A leucine on a helix of the target sits at the middle of this site, with small alanines beside it and a glutamate on a nearby strand. The target is a bacterial cytochrome c domain-containing protein, possibly just one domain of it, and the binder is a 115-residue nanobody. All structures here are computed, so every effect on binding is a prediction rather than a measurement.

Target sequence: MATAWKVGSDIDAWCTRCKMSLGHTILAMVGGRPVRVRCNTCHGEHNYRGPAGADPRKGSWEPREVRERREAKPSVTSWEALLAGKDLSRARKYSAKETYAAEEVIQHPSFGIGLVQEVRGDKIQVAFKADVKTLVHGK

Starting nanobody, numbered sequentially rather than by an antibody scheme: EVQLVESGGGLVQTGDSLRLSCAASGSIFNRNTMAWFRQAPGKQRELVARVATSGVTGYADFAKVRFTISRDTAKQTVYLQMSSLRPEDTAVYYCAVIRGLRFYWGQGTQVTVSS

Predicted complex (target, then binder):
């Protein structure tokens, strides 16, 4: 755990009065866990409940299964989201001789428009609409 | 497994600022693009900002001026600084790991901006 909670600390919690997850101030701790909080919005005091319906009995309410619960529901939307804010007319034509950086948009003759996500030495990881490809660069 | 812990949401007024935080494990933080997305009622979840492992950032058009994503390597935390908030920014904000074409989400933190 990167942070320790104490009385007076801010924590996201479910507000039972506002019926939503909001920032709260910890009012009381038991055994190193928050038990009472005050909503920073409505100022109501209530028992600590984790944000967004998290089960308090799972202890620290660590999102262990986050990746599994919210994976890829909108796969087509995921592609469109990856290109948000990019000017596709400025895409560079892919060449193994060129050097690329993360966040660059390239035009590949076979795979179409791609977004460079990672650079690892002489390789780049590029997300294309259909899949992710590892390509050579800087040759 | 991916572990993402979001915080910092709230009810604020138009024009206010708010900083969201997302703590991630070191291997997740160091190996993957980290991002913030948001989802307003009745709308699709949309990218707000992302930061690659190299530190390079990307923003959706609506966020380029008013929002800043940043990272703190010592704390293994990604932040979203939001300023000049508008009612249209009301949404659940999600921390995410982007791995290729797949998205892995935190629990979300509610931001509500009143007029």
């Amino acid at each position: 755990m990167a942070t320790a909670w104490k009385v007076g600390s801010d924590i996201d919690a479910w507000c039972t009065r506002c019926k939503m997850s909001l920032g709260h101030t910890i009012l009381a701790m038991v055994g190193g866990r928050p038990v009472r909080v005050r909503c920073n919005t409505c100022h109501g005091e209530h028992n600590y409940r984790g944000p967004a319906g998290a089960d308090p009995r799972k202890g620290s309410w660590e999102p262990r299964e986050v990746r599994e619960r919210r994976e890829a529901k909108p796969s087509v939307t995921s592609w469109e989201a990856l290109l948000a804010g990019k000017d596709l007319s400025r895409a560079r034509k892919y060449s193994a001789k060129e050097t690329y950086a993360a966040e660059e948009v390239i035009q590949h003759p076979s795979f179409g428009i791609g977004l460079v996500q990672e650079v690892r030495g002489d390789k780049i990881q590029v997300a294309f609409k259909a899949d992710v490809k590892t390509l050579v660069h800087g040759k | 497994e991916v572990q993402l812990v979001e915080s910092g949401g709230g009810l604020v007024q138009t024009g206010d600022s708010l900083r969201l935080s997302c703590a991630a494990s070191g291997s997740i933080f160091n190996r993957n693009t980290m991002a913030w997305f948001r989802q307003a009622p009745g709308k699709q979840r949309e990218l707000v900002a992302r930061v690659a492992t190299s530190g390079v950032t990307g923003y959706a058009d609506f966020a380029k001026v008013r929002f800043t994503i940043s990272r703190d390597t010592a704390k293994q935390t990604v932040y979203l600084q939001m300023s000049s908030l508008r009612p249209e920014d009301t949404a659940v904000y999600y921390c995410a790991v982007i791995r290729g074409l797949r998205f892995y989400w935190g629990q979300g933190t509610q931001v509500t901006v009143s007029s």

At the start, the binder's Ile98 and Phe103, both in CDR3, rest against that leucine, the target's Leu82. Arg50 in CDR2 hydrogen-bonds to the Leu82 backbone and forms a salt bridge with the target's Glu103. The binder's framework residues Phe37 and Leu47 cover the target's Ala81 and Ala84. All substitutions below are in the binder.

Round 1 makes I28V in CDR1, and predicted binding is about the same. Neither side chain holds a contact with the target, so losing a methyl group plausibly matters little. The pose shifts, bringing the binder's Gln44 to the target's Ser75 and its Leu101 to Trp79, but the starting design remains the running best.

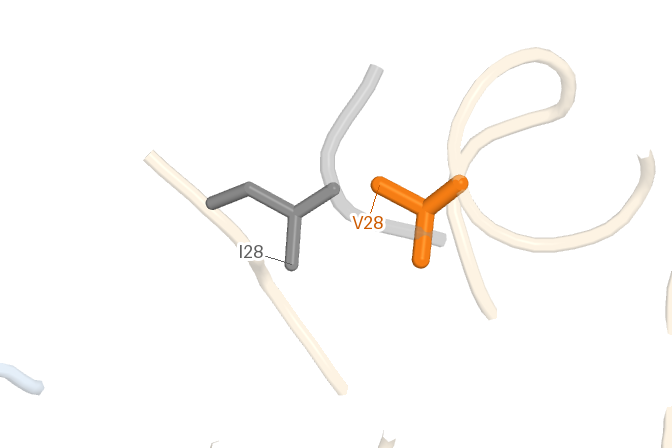
I28V, with no target residue near enough to draw; close-ups show the old side chain in gray, the new one in orange and target residues in blue. Dashes in these pictures mark polar contacts in a single prediction; the text follows the consensus of the predictions, so the two can differ.

Round 2 combines I28V, N30S, G58A and Y59K, and predicted affinity increases. The CDR1 positions, 28 and 30, stay clear of the target. In CDR2, Ala58 packs against the target's Glu103, which glycine only grazed, while Lys59 gives up tyrosine's faint contact with Ala84 and Gly85. The pose also shifts, and no single substitution can take the credit. All four enter the running best.

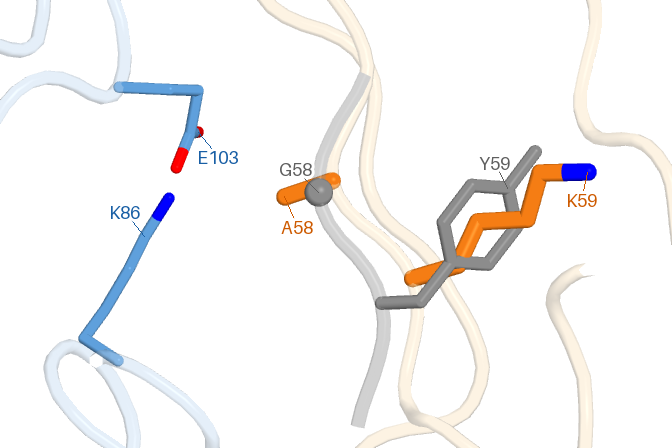
G58A and Y59K with the target's Lys86 and Glu103.

Round 3 tries T53G, G100M, L101D and F103S, and the result is expected to be a far weaker binder, with no reliable pose. In the running best, Thr53 bonds to the target's Glu118, the Gly100 backbone to Gln117 and the Leu101 backbone to Ser78, while Phe103 covers the helix. Removing two hydrophobic side chains and placing an aspartate near the target's Asp131 could both hurt, but the effects cannot be separated.

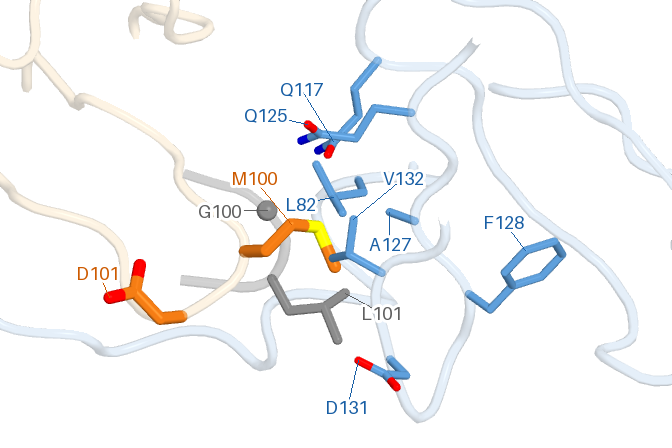
G100M and L101D laid onto the earlier pose, near the target's Leu82, Gln117 and Asp131.

With T53S, S54K, L101G and R102F in round 4, predicted binding is much weaker, and again no dependable pose emerges. Ser54 and Arg102 had little or no contact to lose. Thr53 and Leu101 lay against the target's Glu118 and Asp131, so trimming them is a plausible, unproven cause.

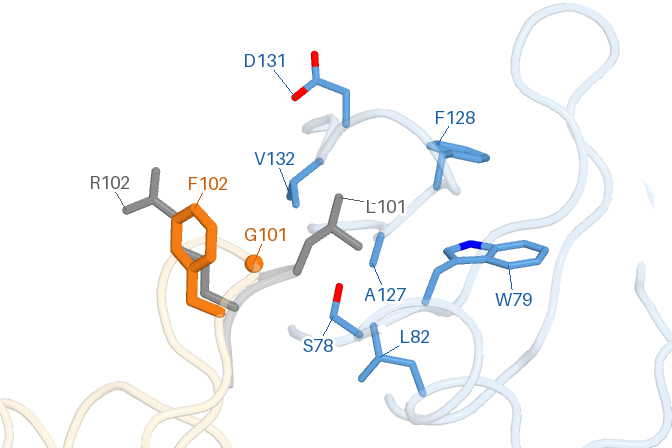
L101G and R102F laid onto the earlier pose, near the target's Ser78, Trp79 and Asp131.

Round 5 makes R99K in CDR3, which is favored by the calculation and joins the running best. Neither residue keeps a steady contact with the target, so the effect appears indirect. As the pose shifts, the backbone of the binder's Arg31 bonds to the target's Arg120, and those of Thr33 and Thr53 bond to Glu118, while Phe37 leaves Ala81.

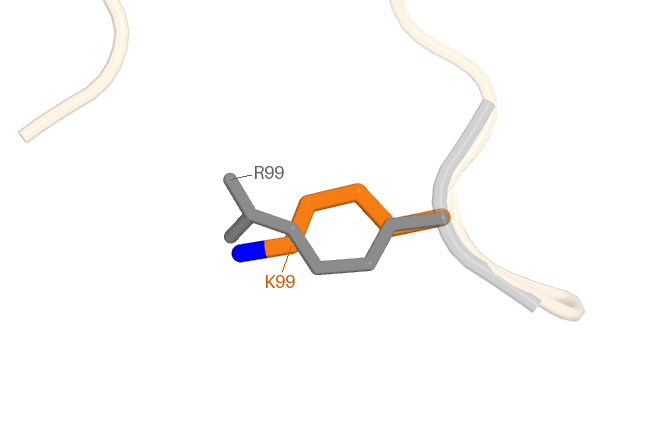
R99K with the old binder laid onto the new pose and no target residue near enough to draw.

Round 6 brings R31V, N32D, I98Y and F103Y, and predicted affinity decreases sharply, leaving no trustworthy pose. Ile98 and Phe103 both lay on the target's Leu82, and tyrosines add bulk and polar hydroxyls to that greasy patch. Asp32 also puts a negative charge where asparagine brushed the target's Glu118. Any of these could contribute.

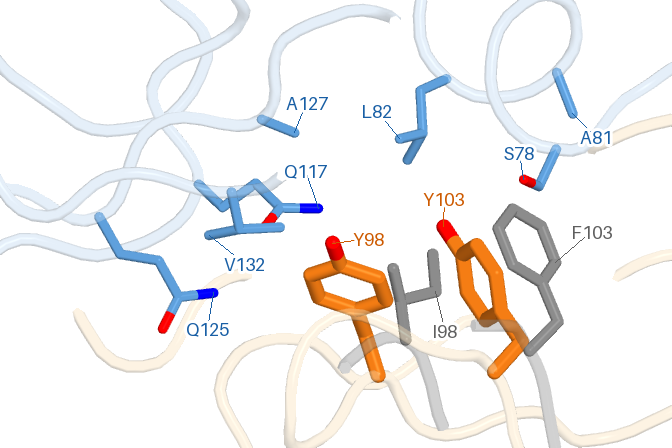
F103Y and I98Y laid onto the earlier pose, near the target's Ser78, Ala81 and Leu82.

In round 7, L101K is expected to be a weaker binder. Leucine packs on the target's Trp79 and Asp131 and bonds through its backbone to Ser78. In a shifted pose, lysine bonds to the backbones of Phe128 and Lys129 and lies along Asp131 and Val132, but loses both helix contacts. The new polar bonds apparently do not repay that loss.

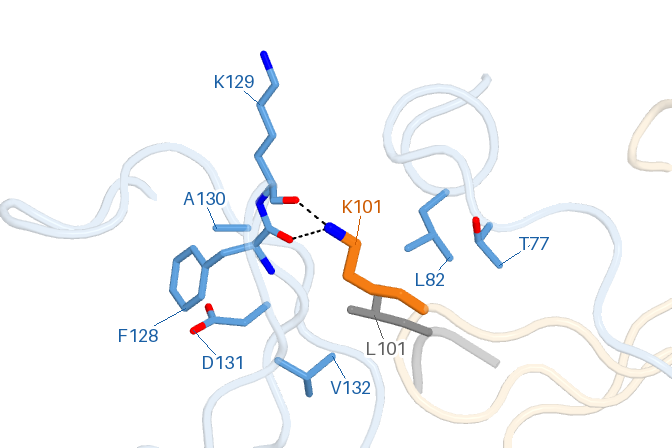
L101K with the target's Phe128, Lys129, Asp131 and Val132.

Round 8 tests L101T, and it is inferior by the score. The pose shifts, the Ser78 bond disappears, and the short, polar threonine only skims the target's Trp79, Leu82 and the stretch around Phe128. Together with lysine, this suggests that the position needs leucine's combination of reach and nonpolar surface.

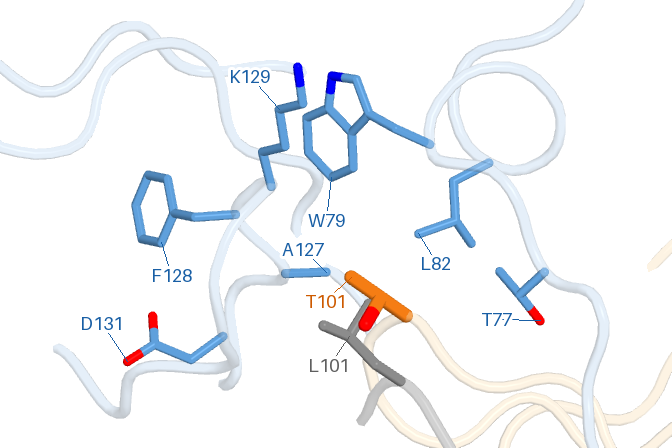
L101T with the target's Trp79, Leu82, Phe128 and Lys129.

Round 9 makes R50K in CDR2, and predicted binding is far weaker. Lysine keeps the salt bridge to the target's Glu103 and the hydrogen bond to the Leu82 backbone, but in the shifted pose it no longer packs on Leu82. Arginine's broad, flat guanidinium may span these partners better than a single amino group, though the contacts alone do not explain so large a drop.

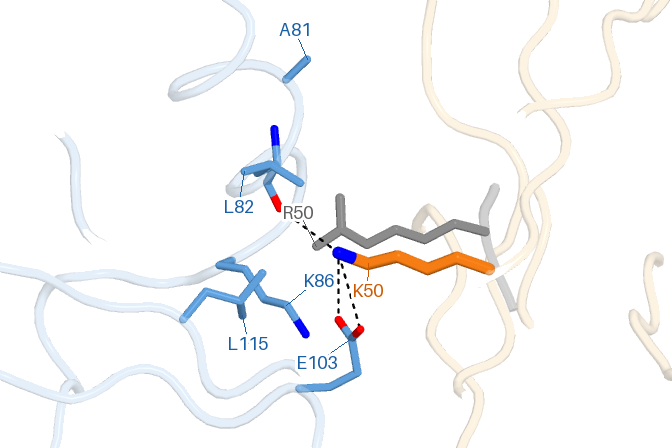
R50K with the target's Leu82, Lys86 and Glu103.

With A52L in round 10, predicted affinity increases, and the substitution is carried forward. Alanine hardly reached the target's Ala102, Gln117 and Glu118, whereas leucine packs on Glu103, probably along the nonpolar part of its side chain. The pose shifts so that the binder's Phe37 and Leu47 rest on Ala81 and Ala84, and Lys64 bonds to the Gly85 backbone. Arg31 and Thr33 lose their bonds to the target's Arg120 and Glu118, so those seem dispensable.

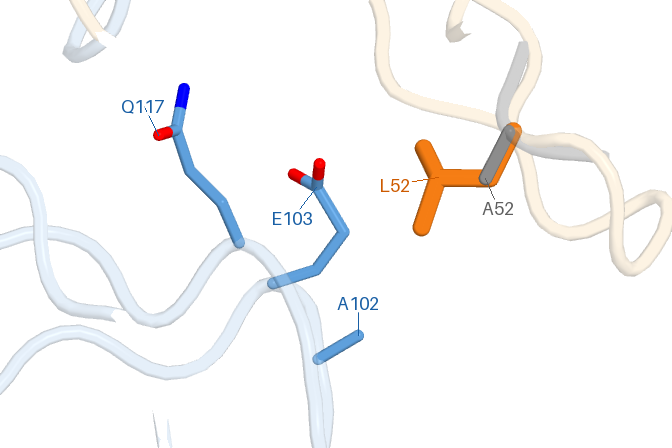
A52L with the old binder laid onto the new pose, near the target's Ala102, Glu103 and Gln117.

Round 11 combines R50Y, K59H, G100P and L101F, and is strongly disfavored by the calculation, which finds no convincing pose. Tyrosine cannot replace Arg50's salt bridge to the target's Glu103. Proline restricts the backbone and lacks an amide hydrogen just where Gly100 bonded to Gln117. With Leu101 also replaced, the blame cannot be assigned.

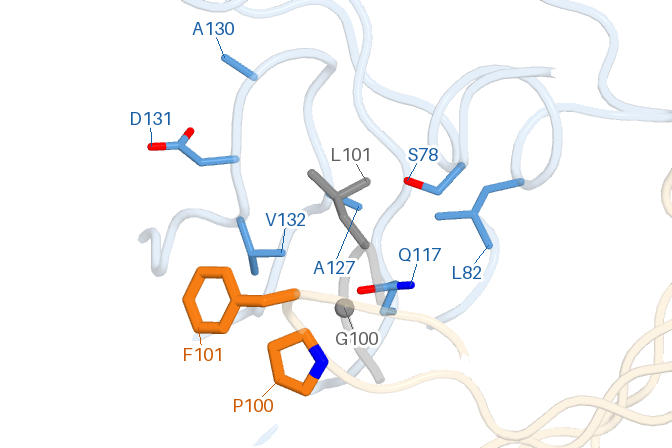
L101F and G100P laid onto the earlier pose, near the target's Ser78, Gln117 and Asp131.

Round 12 makes R102K, and predicted affinity is essentially unchanged. Although it lies between Leu101 and Phe103 in CDR3, this position has no lasting target contact with either side chain. The pose shifts, and the running best keeps arginine.

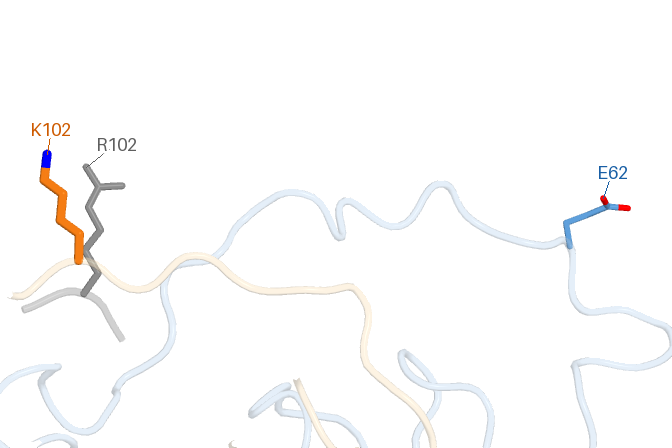
R102K with the target's Glu62.

In round 13, F103Y alone is expected to be a much weaker binder. Phenylalanine lies on the target's Ser78, Ala81 and Leu82, while the tyrosine variant has no reliable pose. The only difference is a hydroxyl, which presumably lacks room or a bonding partner against the helix. This substitution could have been enough to account for round 6.

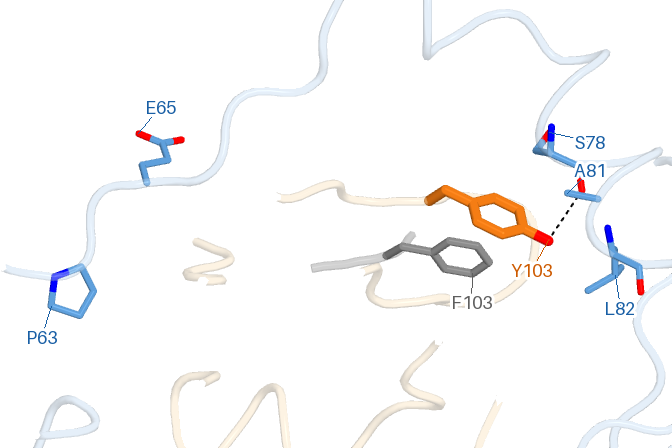
F103Y with the target's Pro63, Glu65, Ser78, Ala81 and Leu82.

Round 14 tries R50G, A58K, K59Y and L101N, and predicted binding is far weaker, with no pose that can be trusted. Glycine removes the side chain linking the target's Leu82 and Glu103, and asparagine puts a polar group where leucine met Trp79. Both fit the earlier single substitutions at these positions, though neither is isolated here.

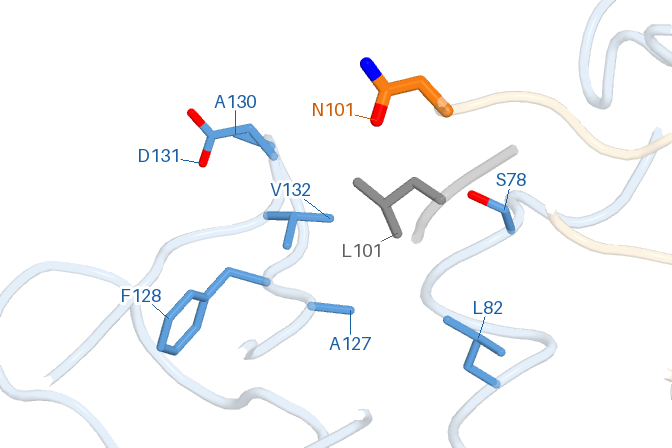
L101N laid onto the earlier pose, near the target's Ser78, Leu82 and Asp131.

Round 15 rewrites the end of CDR3 with L101V, R102Y, F103L and Y104H, and the variant is far inferior by the score. It adopts a different pose, in which Tyr102 and His104 meet the target's Arg69 and Met20. Val101 keeps the Ser78 bond but loses Trp79, and Leu103 retains Ser78 without Ala81 or Leu82. Hydrophobic character alone seems insufficient to hold this loop on the helix.

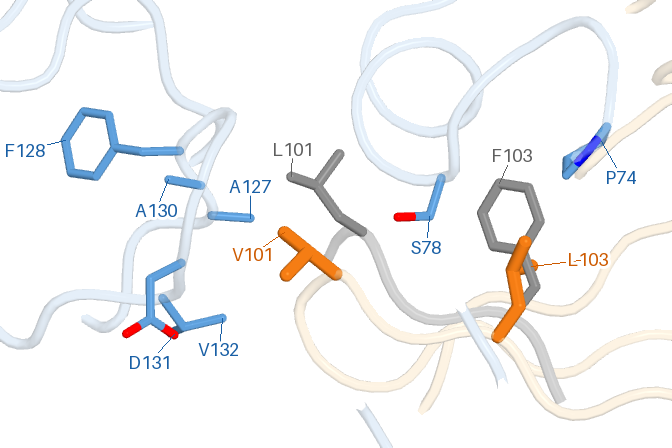
L101V and F103L with the old binder laid onto the new pose, near the target's Ser78, Ala127 and Asp131.

With F103P in round 16, predicted affinity decreases steeply. The binder docks differently, and proline makes only glancing contact with the target's Ser78, leaving Ala81 and Leu82. The missing aromatic ring and the constrained backbone may both matter.

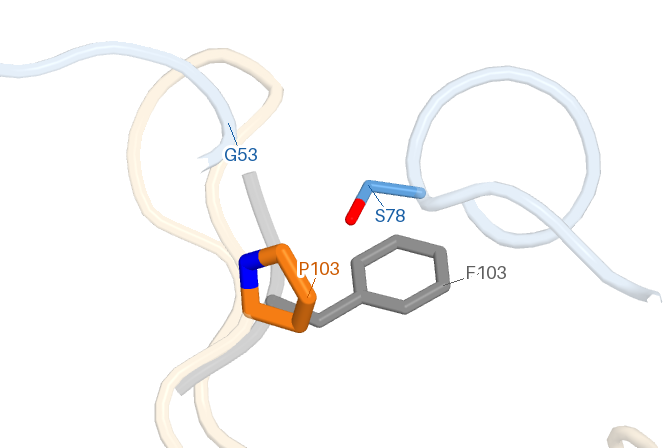
F103P with the old binder laid onto the new pose, near the target's Gly53 and Ser78.

Round 17 makes A58G, and predicted binding is about level with the running best, which keeps alanine. By now Ala58 only brushes the target's Lys86 and Glu103, and glycine still brushes Glu103, so the methyl group seems to add little. The binder's Arg50 stops packing on Leu82 in the shifted pose, which suggests that losing this contact is not the whole explanation for R50K.

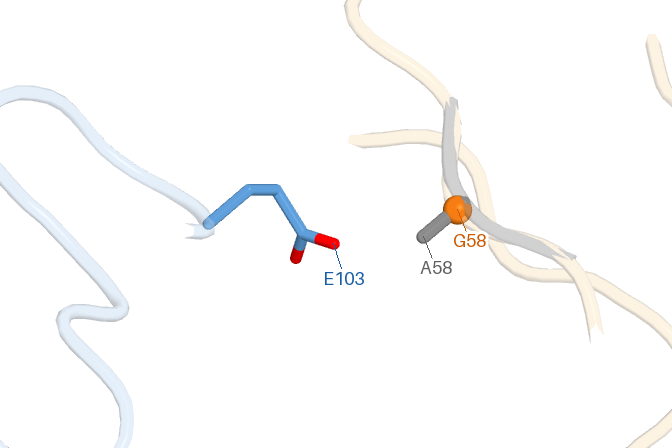
A58G with the old binder laid onto the new pose, near the target's Glu103.

In round 18, K59T is disfavored by the calculation. Lysine only grazes the target's Ala84 and Gly85, and threonine has no steady contact, so the cost is probably indirect. The shifted pose loses the packing of the binder's Leu47 on Ala84 and Leu101 on Ser78, along with Lys64's bond to Gly85. New contacts from framework residues Ser7, Gly8 and Arg19 to the target's Asp10 and Asp12 do not appear to compensate.

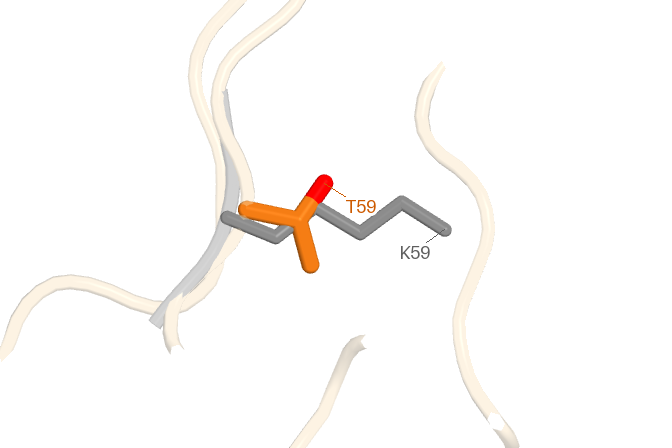
K59T with the old binder laid onto the new pose and no target residue near enough to draw.

The best design overall comes from round 10 and carries I28V, N30S, A52L, G58A, Y59K and R99K. Its modeled interface is confident, and it is expected to be a far stronger binder than the start.

Final nanobody: EVQLVESGGGLVQTGDSLRLSCAASGSVFSRNTMAWFRQAPGKQRELVARVLTSGVTAKADFAKVRFTISRDTAKQTVYLQMSSLRPEDTAVYYCAVIKGLRFYWGQGTQVTVSS

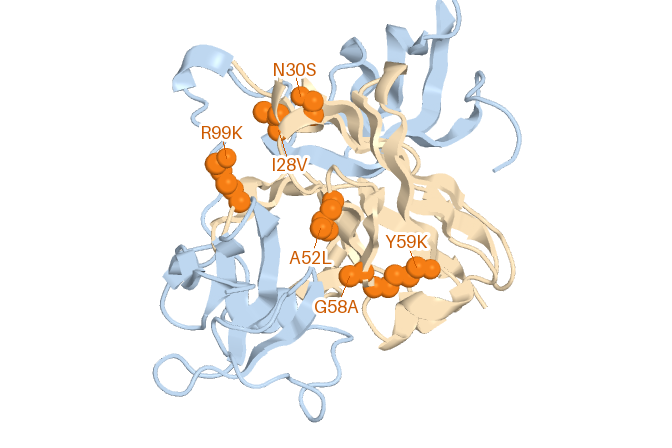
The whole final complex, with the target in pale blue, the binder in pale orange and side chains that differ from the start as orange spheres.

The predictions favor a binder that covers the target's helical face, from Ser78 to Leu82, with closely fitted nonpolar side chains. That means phenylalanine at binder position 103 and leucine at 101, which also reaches the target's Asp131. Ile98, Phe37 and Leu47 complete this surface, and the Gly100 backbone bonds to the target's Gln117, though none of these four is tested alone. At the target's Glu103, the calculation prefers arginine at binder position 50 for the salt bridge and leucine at 52 for packing. Lysines at 59 and 99 are worth keeping, apparently for their influence on the pose, while positions 28, 58 and 102 tolerate the conservative swaps tried.

The same predictions argue against tyrosine or proline at binder position 103, polar or charged side chains at 101, and even lysine at 50. They also discourage trading contact with the helix for new polar bonds at the edges of the site.